Ranking nanobody variants against a DUF5619 domain-containing protein

The target was a DUF5619 domain-containing protein from Pseudomonadota, and the sequence used may represent just one domain of it. Its site spanned strands, helices and loops, and offered a mixture of hydrophobic, polar and charged groups.

Target sequence: MKIHRIASTGTAPDFDAALKRASAVADGQLGENMLLSWYDRERDLESPAHASECHVGCPTRGYWDYALNRGGALAVDFDDGRFVFCFRPLGDFAPPQ

Starting nanobody (VHH) sequence: EVQLVESGGGLVQPGGSLTLSCAASGFTVSDYQMAWYRQAPGKKRELVAGIMLLDIKSYADSVKGRFTISRDNAKNSVYLQMNSLRAEDTAVYYCAADLYDPRRGSFEEYWGQGTLVTVSS

Here is the predicted structure of the unmutated complex.
């Protein structure tokens, strides 16, 4: 999964502002897309719930594995994992060739 | 036993509104990702709307501003409010859930039977 990293330069965004910005990045990079999963370190929450089998000492967290298993193509990562949003392209786009 | 039962489909005129319902049993809708898909005759099934933890919502571009996904945890149900309907919204609409199976360590996708929406003058 490709990682697009964003570092805050001043006042860090809240979750809603980060999601809005992440969605704009996904629109630009994937075209039509779907948010698959997310992680909020500050609230220690992830979606989907029940996704993580291990949060400590594991190679990946549940939200990451969920997205990979569902065709996740892009992760937008704020401030080194403060917020992470995982997206996939919606499938029926057929580019000219 | 996991079940998803869609209802609320029907015939509606262009510009009209319709509310689809998805009653879930065998799991709690607030714990999992829920979605609405649709399939028009001769076309591939496409995502319409999704709802995630904390009611984070996602929509296909073709329905943004017209359709709203929501859920009612007390009724264990998910809804799709469809406004400003167009002929191109005619399709069978499916409710879907992606449920975690800890025995397999993976999510399994479950689907309802579908409900037909026809937008025609």
């Amino acid at each position: 999964m490709k990682i697009h990293r964003i570092a805050s330069t001043g006042t860090a965004p809240d979750f809603d502002a980060a999601l809005k910005r992440a969605s704009a990045v996904a629109d630009g990079q994937l075209g039509e897309n779907m948010l698959l999963s997310w992680y909020d370190r500050e609230r220690d929450l992830e979606s989907p719930a029940h996704a993580s089998e291990c949060h400590v000492g594991c190679p990946t967290r549940g939200y990451w594995d969920y997205a990979l298993n569902r065709g996740g193509a892009l992760a937008v990562d704020f401030d080194d994992g403060r917020f992470v949003f995982c997206f996939r392209p919606l499938g029926d786009f057929a580019p000219p060739q | 036993e996991v079940q998803l039962v869609e209802s609320g489909g029907g015939l509606v005129q262009p510009g009209g509104s319709l509310t689809l319902s998805c009653a879930a049993s065998g799991f709690t809708v607030s714990d999992y990702q829920m979605a609405w898909y649709r399939q028009a005759p001769g076309k591939k099934r496409e995502l319409v709307a999704g709802i995630m933890l904390l009611d984070i919502k996602s929509y296909a571009d073709s329905v943004k501003g017209r359709f709203t996904i929501s859920r009612d945890n007390a009724k264990n149900s998910v809804y799709l409010q469809m406004n400003s309907l167009r002929a191109e919204d005619t399709a069978v609409y499916y409710c879907a859930a992606d449920l975690y199976d800890p025995r397999r360590g993976s999510f399994e996708e479950y689907w309802g039977q579908g409900t037909l929406v026809t937008v025609s003058s």

All complex structures were predicted, and all effects on binding were computed from their interfaces rather than measured. Each mutant was built on and compared with the reference, meaning the best design up to that point. Residues are numbered sequentially along each chain, not by an antibody scheme.

1. The mutant S58N+Y100W changed the binder's Ser58 in CDR2 and Tyr100 in CDR3. Neither had assignable contacts, because the starting design could not be placed reliably on the target. The result was a large predicted gain, and this mutant became the reference. Asn58 lay against the target's Met34 and Leu35 and hydrogen-bonded to the Leu35 backbone, while Trp100 rested on target Ala51. An amide is well suited to pairing with exposed strand backbone and may have helped anchor CDR2, although the two mutations shared the credit.

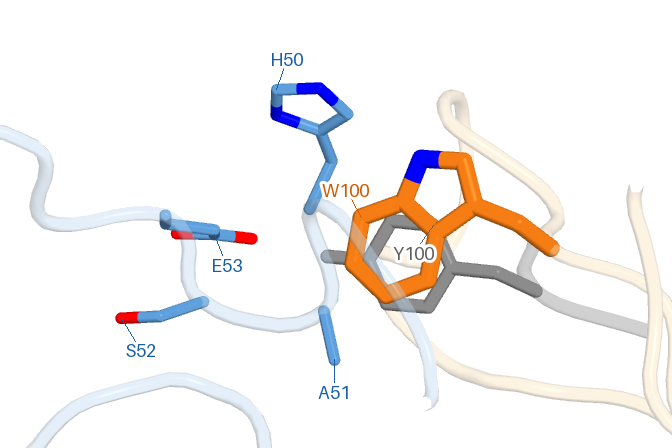
Y100W near target His50, Ala51, Ser52 and Glu53, with the old side chain in gray, the new one in orange and target residues in blue. Here and below, any dashes link polar atoms that lie close in one sampled model; a bond that most other predictions lack is treated as absent in the text.

2. W100F+G105N altered two CDR3 residues: Trp100, which rested on the target's Ala51, and Gly105, which grazed its Glu53. The pair was predicted to be harmless but of no clear benefit, so the reference stayed. Phe100 only brushed target Ser52, and Asn105 leaned on target His55. The backbone of binder Leu53 gained a hydrogen bond to target Ser47, while binder Leu53 and Leu54 both lost contact with target Leu45. These gains and losses may have roughly cancelled.

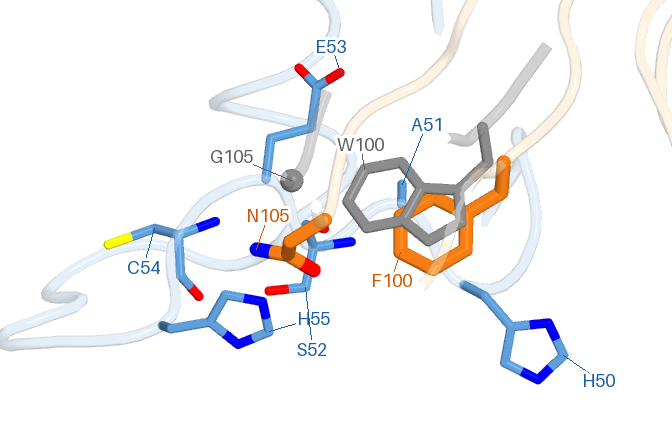
W100F+G105N beside the target stretch from His50 to His55.

3. L99G removed the side chain of Leu99 in CDR3, which had no consistent contact with the target. The modelled interaction got stronger, and the mutation was carried forward. Gly99 made only marginal contact with target Tyr66, and hydrogen bonds were lost from binder Gln33 to target Tyr66 and from the binder's Phe107 backbone to target Arg70. The contacts therefore did not explain the gain. Glycine permits backbone angles that leucine disfavors, so it may have let the loop settle more comfortably.

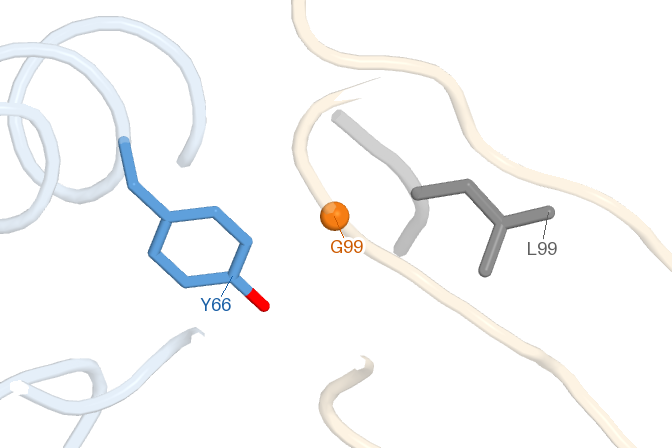
L99G near target Tyr66, with the old binder laid onto the new pose.

4. N58W+P102K replaced Asn58 in CDR2, which contacted target Met34 and Leu35 and bonded to the latter's backbone, and Pro102 in CDR3, which skimmed target Glu53. This mutant was a much poorer predicted binder and was dropped. Trp58 lay on the target's Met34 and Leu90 and bonded to the backbone of its Asn33, while Lys102 formed a salt bridge with Glu53. Binder Leu54 reached target Phe15, but the binder's framework Leu47 left Leu90. The bulky indole may have disturbed the fit along the strand, and a new salt bridge evidently did not guarantee a better design.

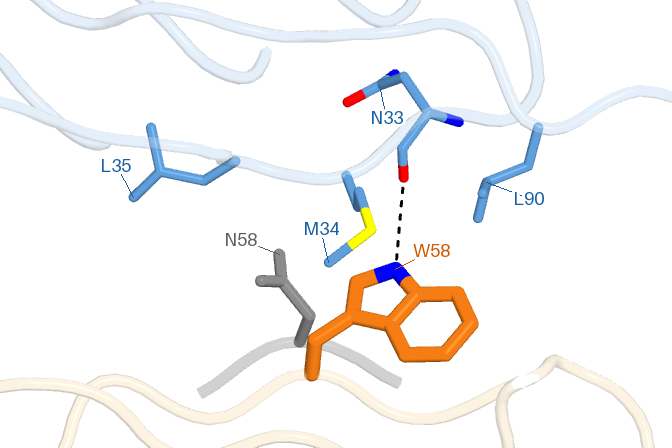
N58W among target Asn33, Met34, Leu35 and Leu90.

5. D98E+W100M lay within CDR3. Asp98 had packed against and hydrogen-bonded to target Tyr66 and formed a salt bridge with target Arg70, whereas Trp100 now only grazed target Glu53. A large predicted loss followed, leaving the reference unchanged. Glu98 kept the polar interactions but lost the packing on Tyr66, and Met100 lay along the target's His50, Ala51 and Glu53. Binder Gln33 regained its bond to Tyr66, and binder Phe107 met Arg70. The contacts offered little explanation, though the longer acid may have spoiled the spacing against the helix.

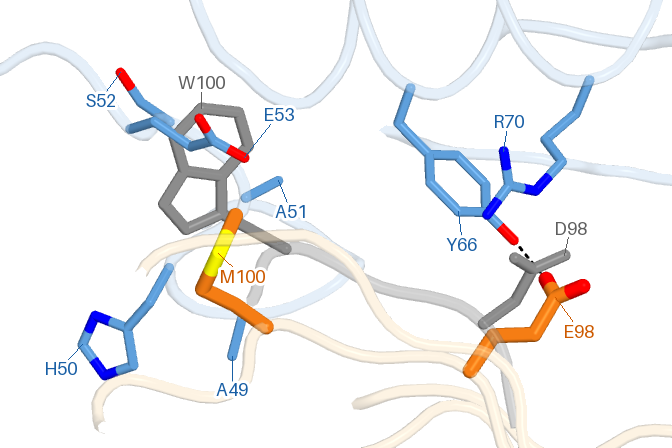
D98E+W100M with target Ala49 through Glu53, Tyr66 and Arg70.

6. Q33Y+F107T changed Gln33 in CDR1 and Phe107 in CDR3. Gln33 had hydrogen-bonded to the target's Ser47 and Leu36 backbone and touched its Pro48 and Tyr66, while Phe107 sat among target Ala51, Gly62, Asp65 and Tyr66. The pair was predicted to weaken binding greatly and was not kept. Tyr33 packed only on target Met34, and Thr107 scarcely reached target Ser52, Glu53 and Arg70. Binder Trp100 picked up target His55, and binder Leu53 lost target Leu45. Losing either the amide's hydrogen bonds or the phenyl ring's broad packing could have accounted for the result.

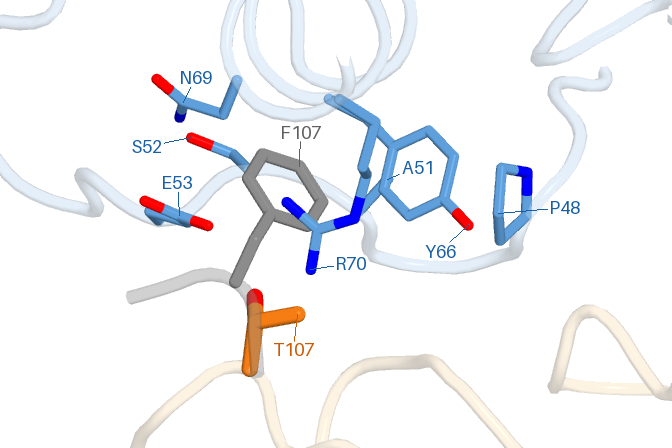
F107T with target Pro48, Ala51, Ser52, Glu53, Tyr66, Asn69 and Arg70.

7. D31L replaced Asp31 in CDR1, whose backbone hydrogen-bonded to the backbone of target Ala49. The modelled interaction was essentially unchanged, and the reference kept Asp31. Leu31 made a packing contact with Ala49 instead. Binder Met52 gained target Ser37, while binder Leu53 lost target Leu45. Since an acid and a hydrophobic residue fared alike, side-chain identity probably mattered little here.

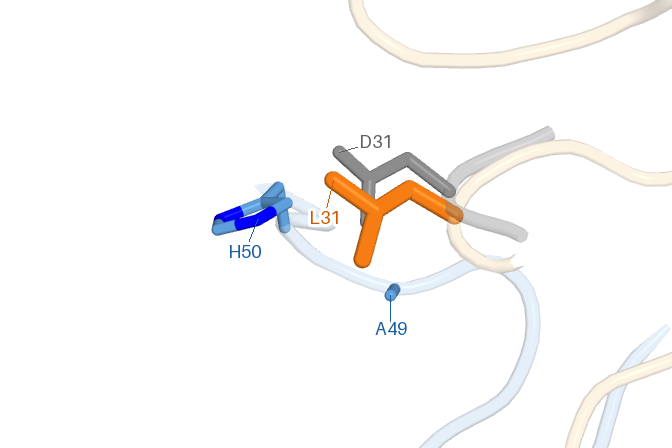
D31L next to target Ala49 and His50.

8. I56V+N58H lay within CDR2. Ile56 had nestled against the target's Phe15, Leu19 and Trp38, and Asn58 against its Met34 and Leu35, with a bond to the Leu35 backbone. The combination was predicted to be very harmful and was discarded. Val56 retained Phe15 and Leu19 but no longer reached Trp38, and His58 retained only Met34. Valine was plausibly too short to span the hydrophobic patch, and the imidazole poorly shaped to replace the amide, but their effects could not be separated.

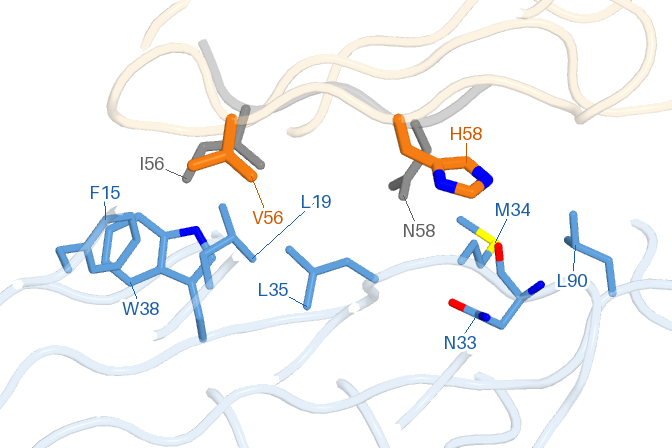
I56V+N58H with target Phe15, Leu19, Asn33, Met34, Leu35, Trp38 and Leu90.

9. M52Q exchanged Met52 in CDR2, which lay on target Leu35 and Leu36, for a polar residue of similar length. The modelled interaction got weaker, so methionine stayed. Gln52 still touched Leu35 and formed hydrogen bonds to its backbone and to target Trp38 and Ser47, but it lost Leu36. Burying an amide means stripping water from it, and the new bonds probably failed to repay that cost on this largely hydrophobic surface.

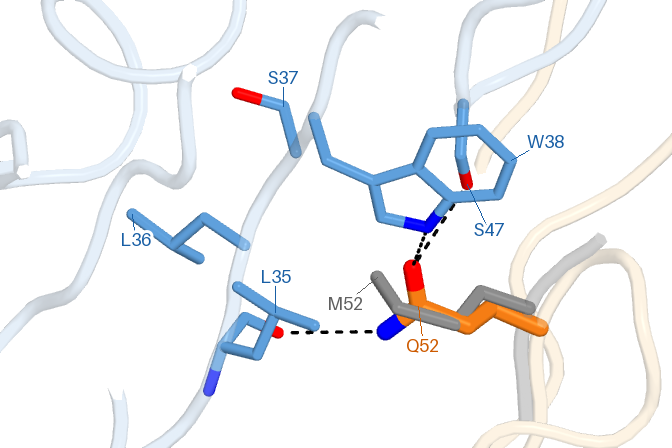
M52Q beside target Leu35, Leu36, Ser37, Trp38 and Ser47.

10. Q33D+L53A altered Gln33 in CDR1, with its hydrogen bonds to target Leu36 and Ser47 and its packing on Pro48 and Tyr66. It also shortened Leu53 in CDR2, which touched target Trp38 and Leu45 and bonded through its own backbone to Ser47. The outcome was a predicted loss, and neither mutation was retained. Asp33 bonded to Ser47 and Tyr66 but gave up Leu36 and Pro48. Ala53 merely skimmed target Trp38, Glu46 and Ser47, although binder Leu54 gained target Phe15. A carboxylate cannot donate a hydrogen bond as an amide can, and alanine covers little surface, so both may have contributed.

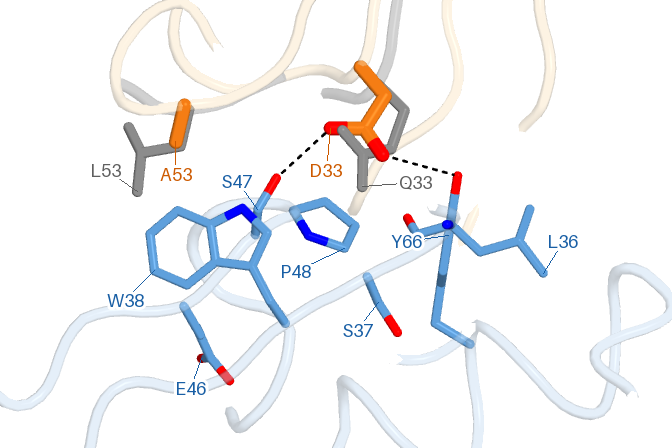
Q33D+L53A with target Leu36 through Trp38, Glu46 through Pro48, and Tyr66.

11. M52Q+L53T changed neighbors in CDR2: Met52, which lay on target Leu35 and Leu36, and Leu53, which contacted target Trp38, Leu45 and Ser47. This was a far poorer predicted binder, and the reference stood. Gln52 made the same contacts as in mutant 9, while Thr53 only brushed the target's Trp38, Glu46, Ser47 and Ala49. The loss exceeded that of M52Q alone, suggesting that L53T added its own penalty, probably by removing hydrophobic cover from Trp38.

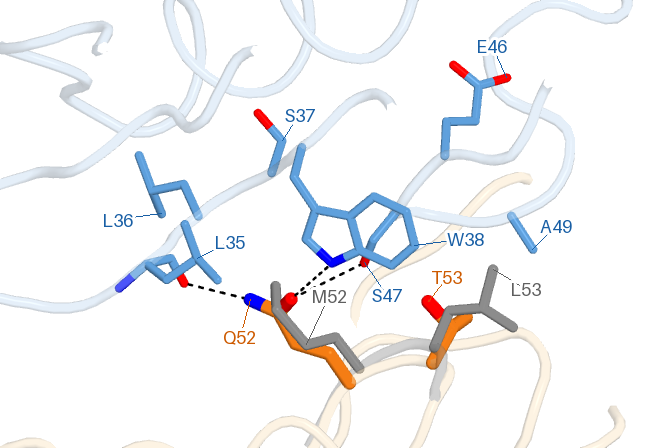
M52Q+L53T with target Leu35 through Trp38, Glu46, Ser47 and Ala49.

12. D31Q+D98W replaced Asp31 in CDR1, a backbone partner of target Ala49, and Asp98 in CDR3, which engaged target Tyr66 and Arg70. Binding was predicted to weaken sharply, and the mutant was set aside. It could not be placed dependably on the target, so no new contacts could be read. Position 31 had tolerated leucine, which made D98W the likelier, though unproven, cause. Tryptophan is far bulkier than aspartate and cannot form a salt bridge.

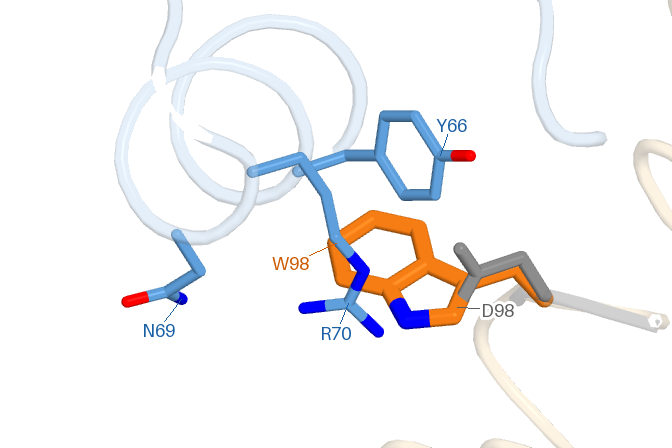
D98W near target Tyr66, Asn69 and Arg70, with the mutant laid onto the earlier design's pose.

13. D98L+F107L put leucine at two CDR3 positions. Asp98 had paired with target Tyr66 and Arg70, and Phe107 had lain against target Ala51, Gly62, Asp65 and Tyr66. The predicted loss was large, and the reference remained. No reliable arrangement of the complex emerged. Leucine resembles aspartate in shape but lacks its charge, and it lacks phenylalanine's flat ring, so the pair may have loosened CDR3 from the helix around Tyr66.

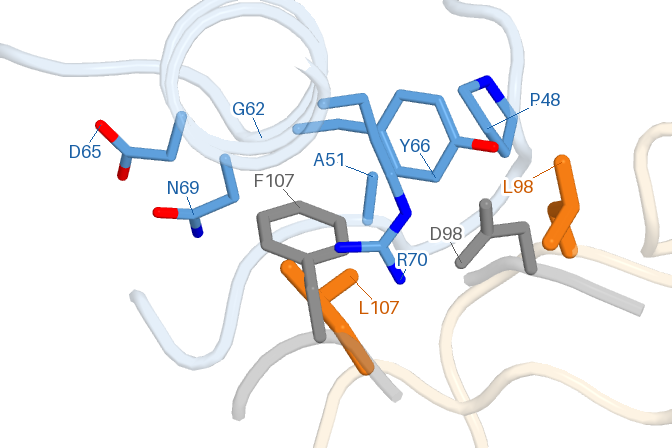
D98L+F107L with target Pro48, Ala51, Gly62, Asp65, Tyr66, Asn69 and Arg70.

14. Q33D+N58S changed Gln33 in CDR1 and Asn58 in CDR2, which hydrogen-bonded to the target backbone at Leu36 and Leu35, respectively. The modelled interaction became much weaker, and neither mutation went forward. The binder's position was too uncertain to assign contacts. Removing both amides plausibly released its hold on that strand, consistent with the uncertain placement of the starting design, which also carried Ser58.

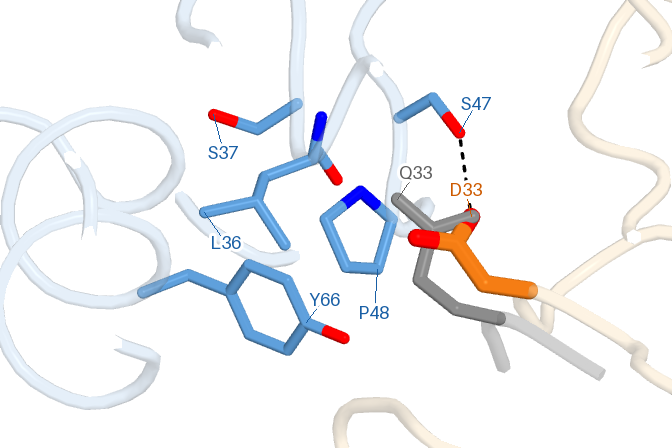
Q33D near target Leu36, Ser37, Ser47, Pro48 and Tyr66.

15. Q33N+W100F shortened Gln33 in CDR1, which contacted target Leu36, Ser47, Pro48 and Tyr66, and trimmed Trp100 in CDR3, which grazed target Glu53. The pair was predicted to strengthen binding greatly, and this mutant became the reference. Asn33 kept the bonds to Ser47 and the Leu36 backbone, still touched Pro48, and added a hydrogen bond to Tyr66. Phe100 settled against the target's His50, Glu53 and Cys54. Binder Gly105 paired backbone to backbone with target His55 and Val56, and binder Ser106 met Val56, although binder Leu53 lost target Leu45. The smaller side chains may have let CDR3 lie closer along the target loop. W100F had brought no gain alongside G105N in an earlier background, and neither mutation was tested alone.

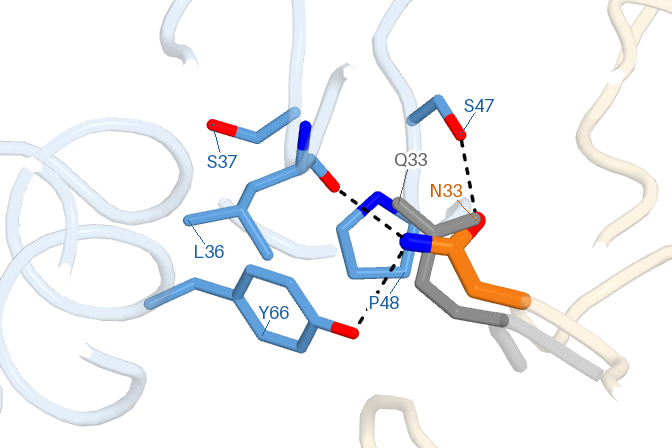
Q33N near target Leu36, Ser37, Ser47, Pro48 and Tyr66.

16. N33L+M52I replaced Asn33 in CDR1, which bonded to target Leu36, Ser47 and Tyr66, and Met52 in CDR2, which now lay on target Leu35, Ser37 and Trp38. The change was predicted to be strongly harmful and was not adopted. Leu33 touched target Met34 and Leu36 without hydrogen bonds, and Ile52 kept only Leu35. Binder Leu53, Leu54 and Ile56 gained packing on target Leu45, Phe15 and Leu35, respectively. However, binder Asn58 and Phe107 lost packing on target Leu35 and Pro48, and binder Gly105 lost its bond to target Val56. The added hydrophobic contact apparently could not replace the polar network and methionine's flexible fit.

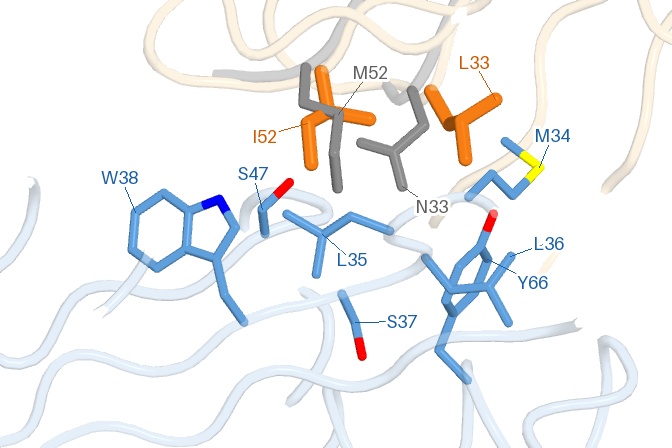
N33L+M52I with target Met34 through Trp38, Ser47 and Tyr66.

The best design overall was mutant 15, which differed from the start by Q33N+S58N+L99G+Y100F. It was a far better predicted binder than the start, and its interface was modelled with confidence.

Final sequence: EVQLVESGGGLVQPGGSLTLSCAASGFTVSDYNMAWYRQAPGKKRELVAGIMLLDIKNYADSVKGRFTISRDNAKNSVYLQMNSLRAEDTAVYYCAADGFDPRRGSFEEYWGQGTLVTVSS

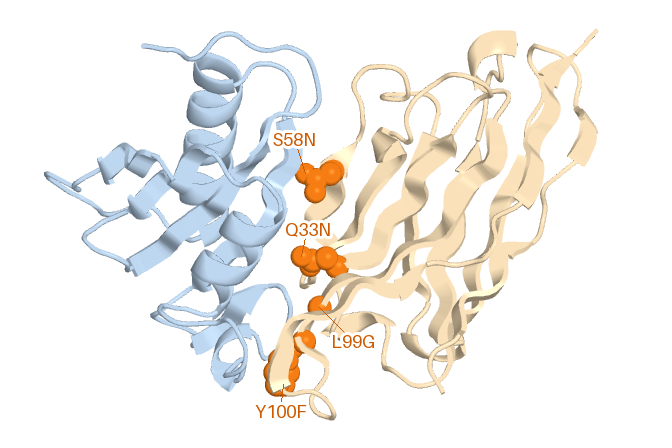
The whole final complex, with the target in pale blue, the binder in pale orange and side chains that differ from the start as orange spheres.

Against this target, the predictions favored short polar side chains at three binder positions. Asn33 and Asn58 hydrogen-bonded to the target's strand backbone at Leu36 and Leu35, with Asn33 also reaching Ser47 and Tyr66. Asp98 engaged the target's Tyr66 and Arg70. Beside these, the predictions favored a hydrophobic CDR2, with Met52, Leu53, Leu54 and Ile56 gathered around target Trp38 and Ile56 extending to target Phe15 and Leu19. In CDR3 they favored glycine at 99 and phenylalanine at 100 and 107, with the Gly105 backbone lying against target His55 and Val56. Binder position 31 appeared more permissive.

The predictions disfavored designs with bulky, acidic or purely hydrophobic residues at binder position 33, with rings or serine at 58, or with a longer or uncharged residue at 98. The same held for polar or branched replacements at 52 and smaller side chains at 53, 56 and 107. Most of these preferences came from paired mutations, so they are firmer as an overall pattern than as rules for single positions: compact polar groups facing the target's backbone and Arg70, and ample hydrophobic side chains facing its nonpolar patches.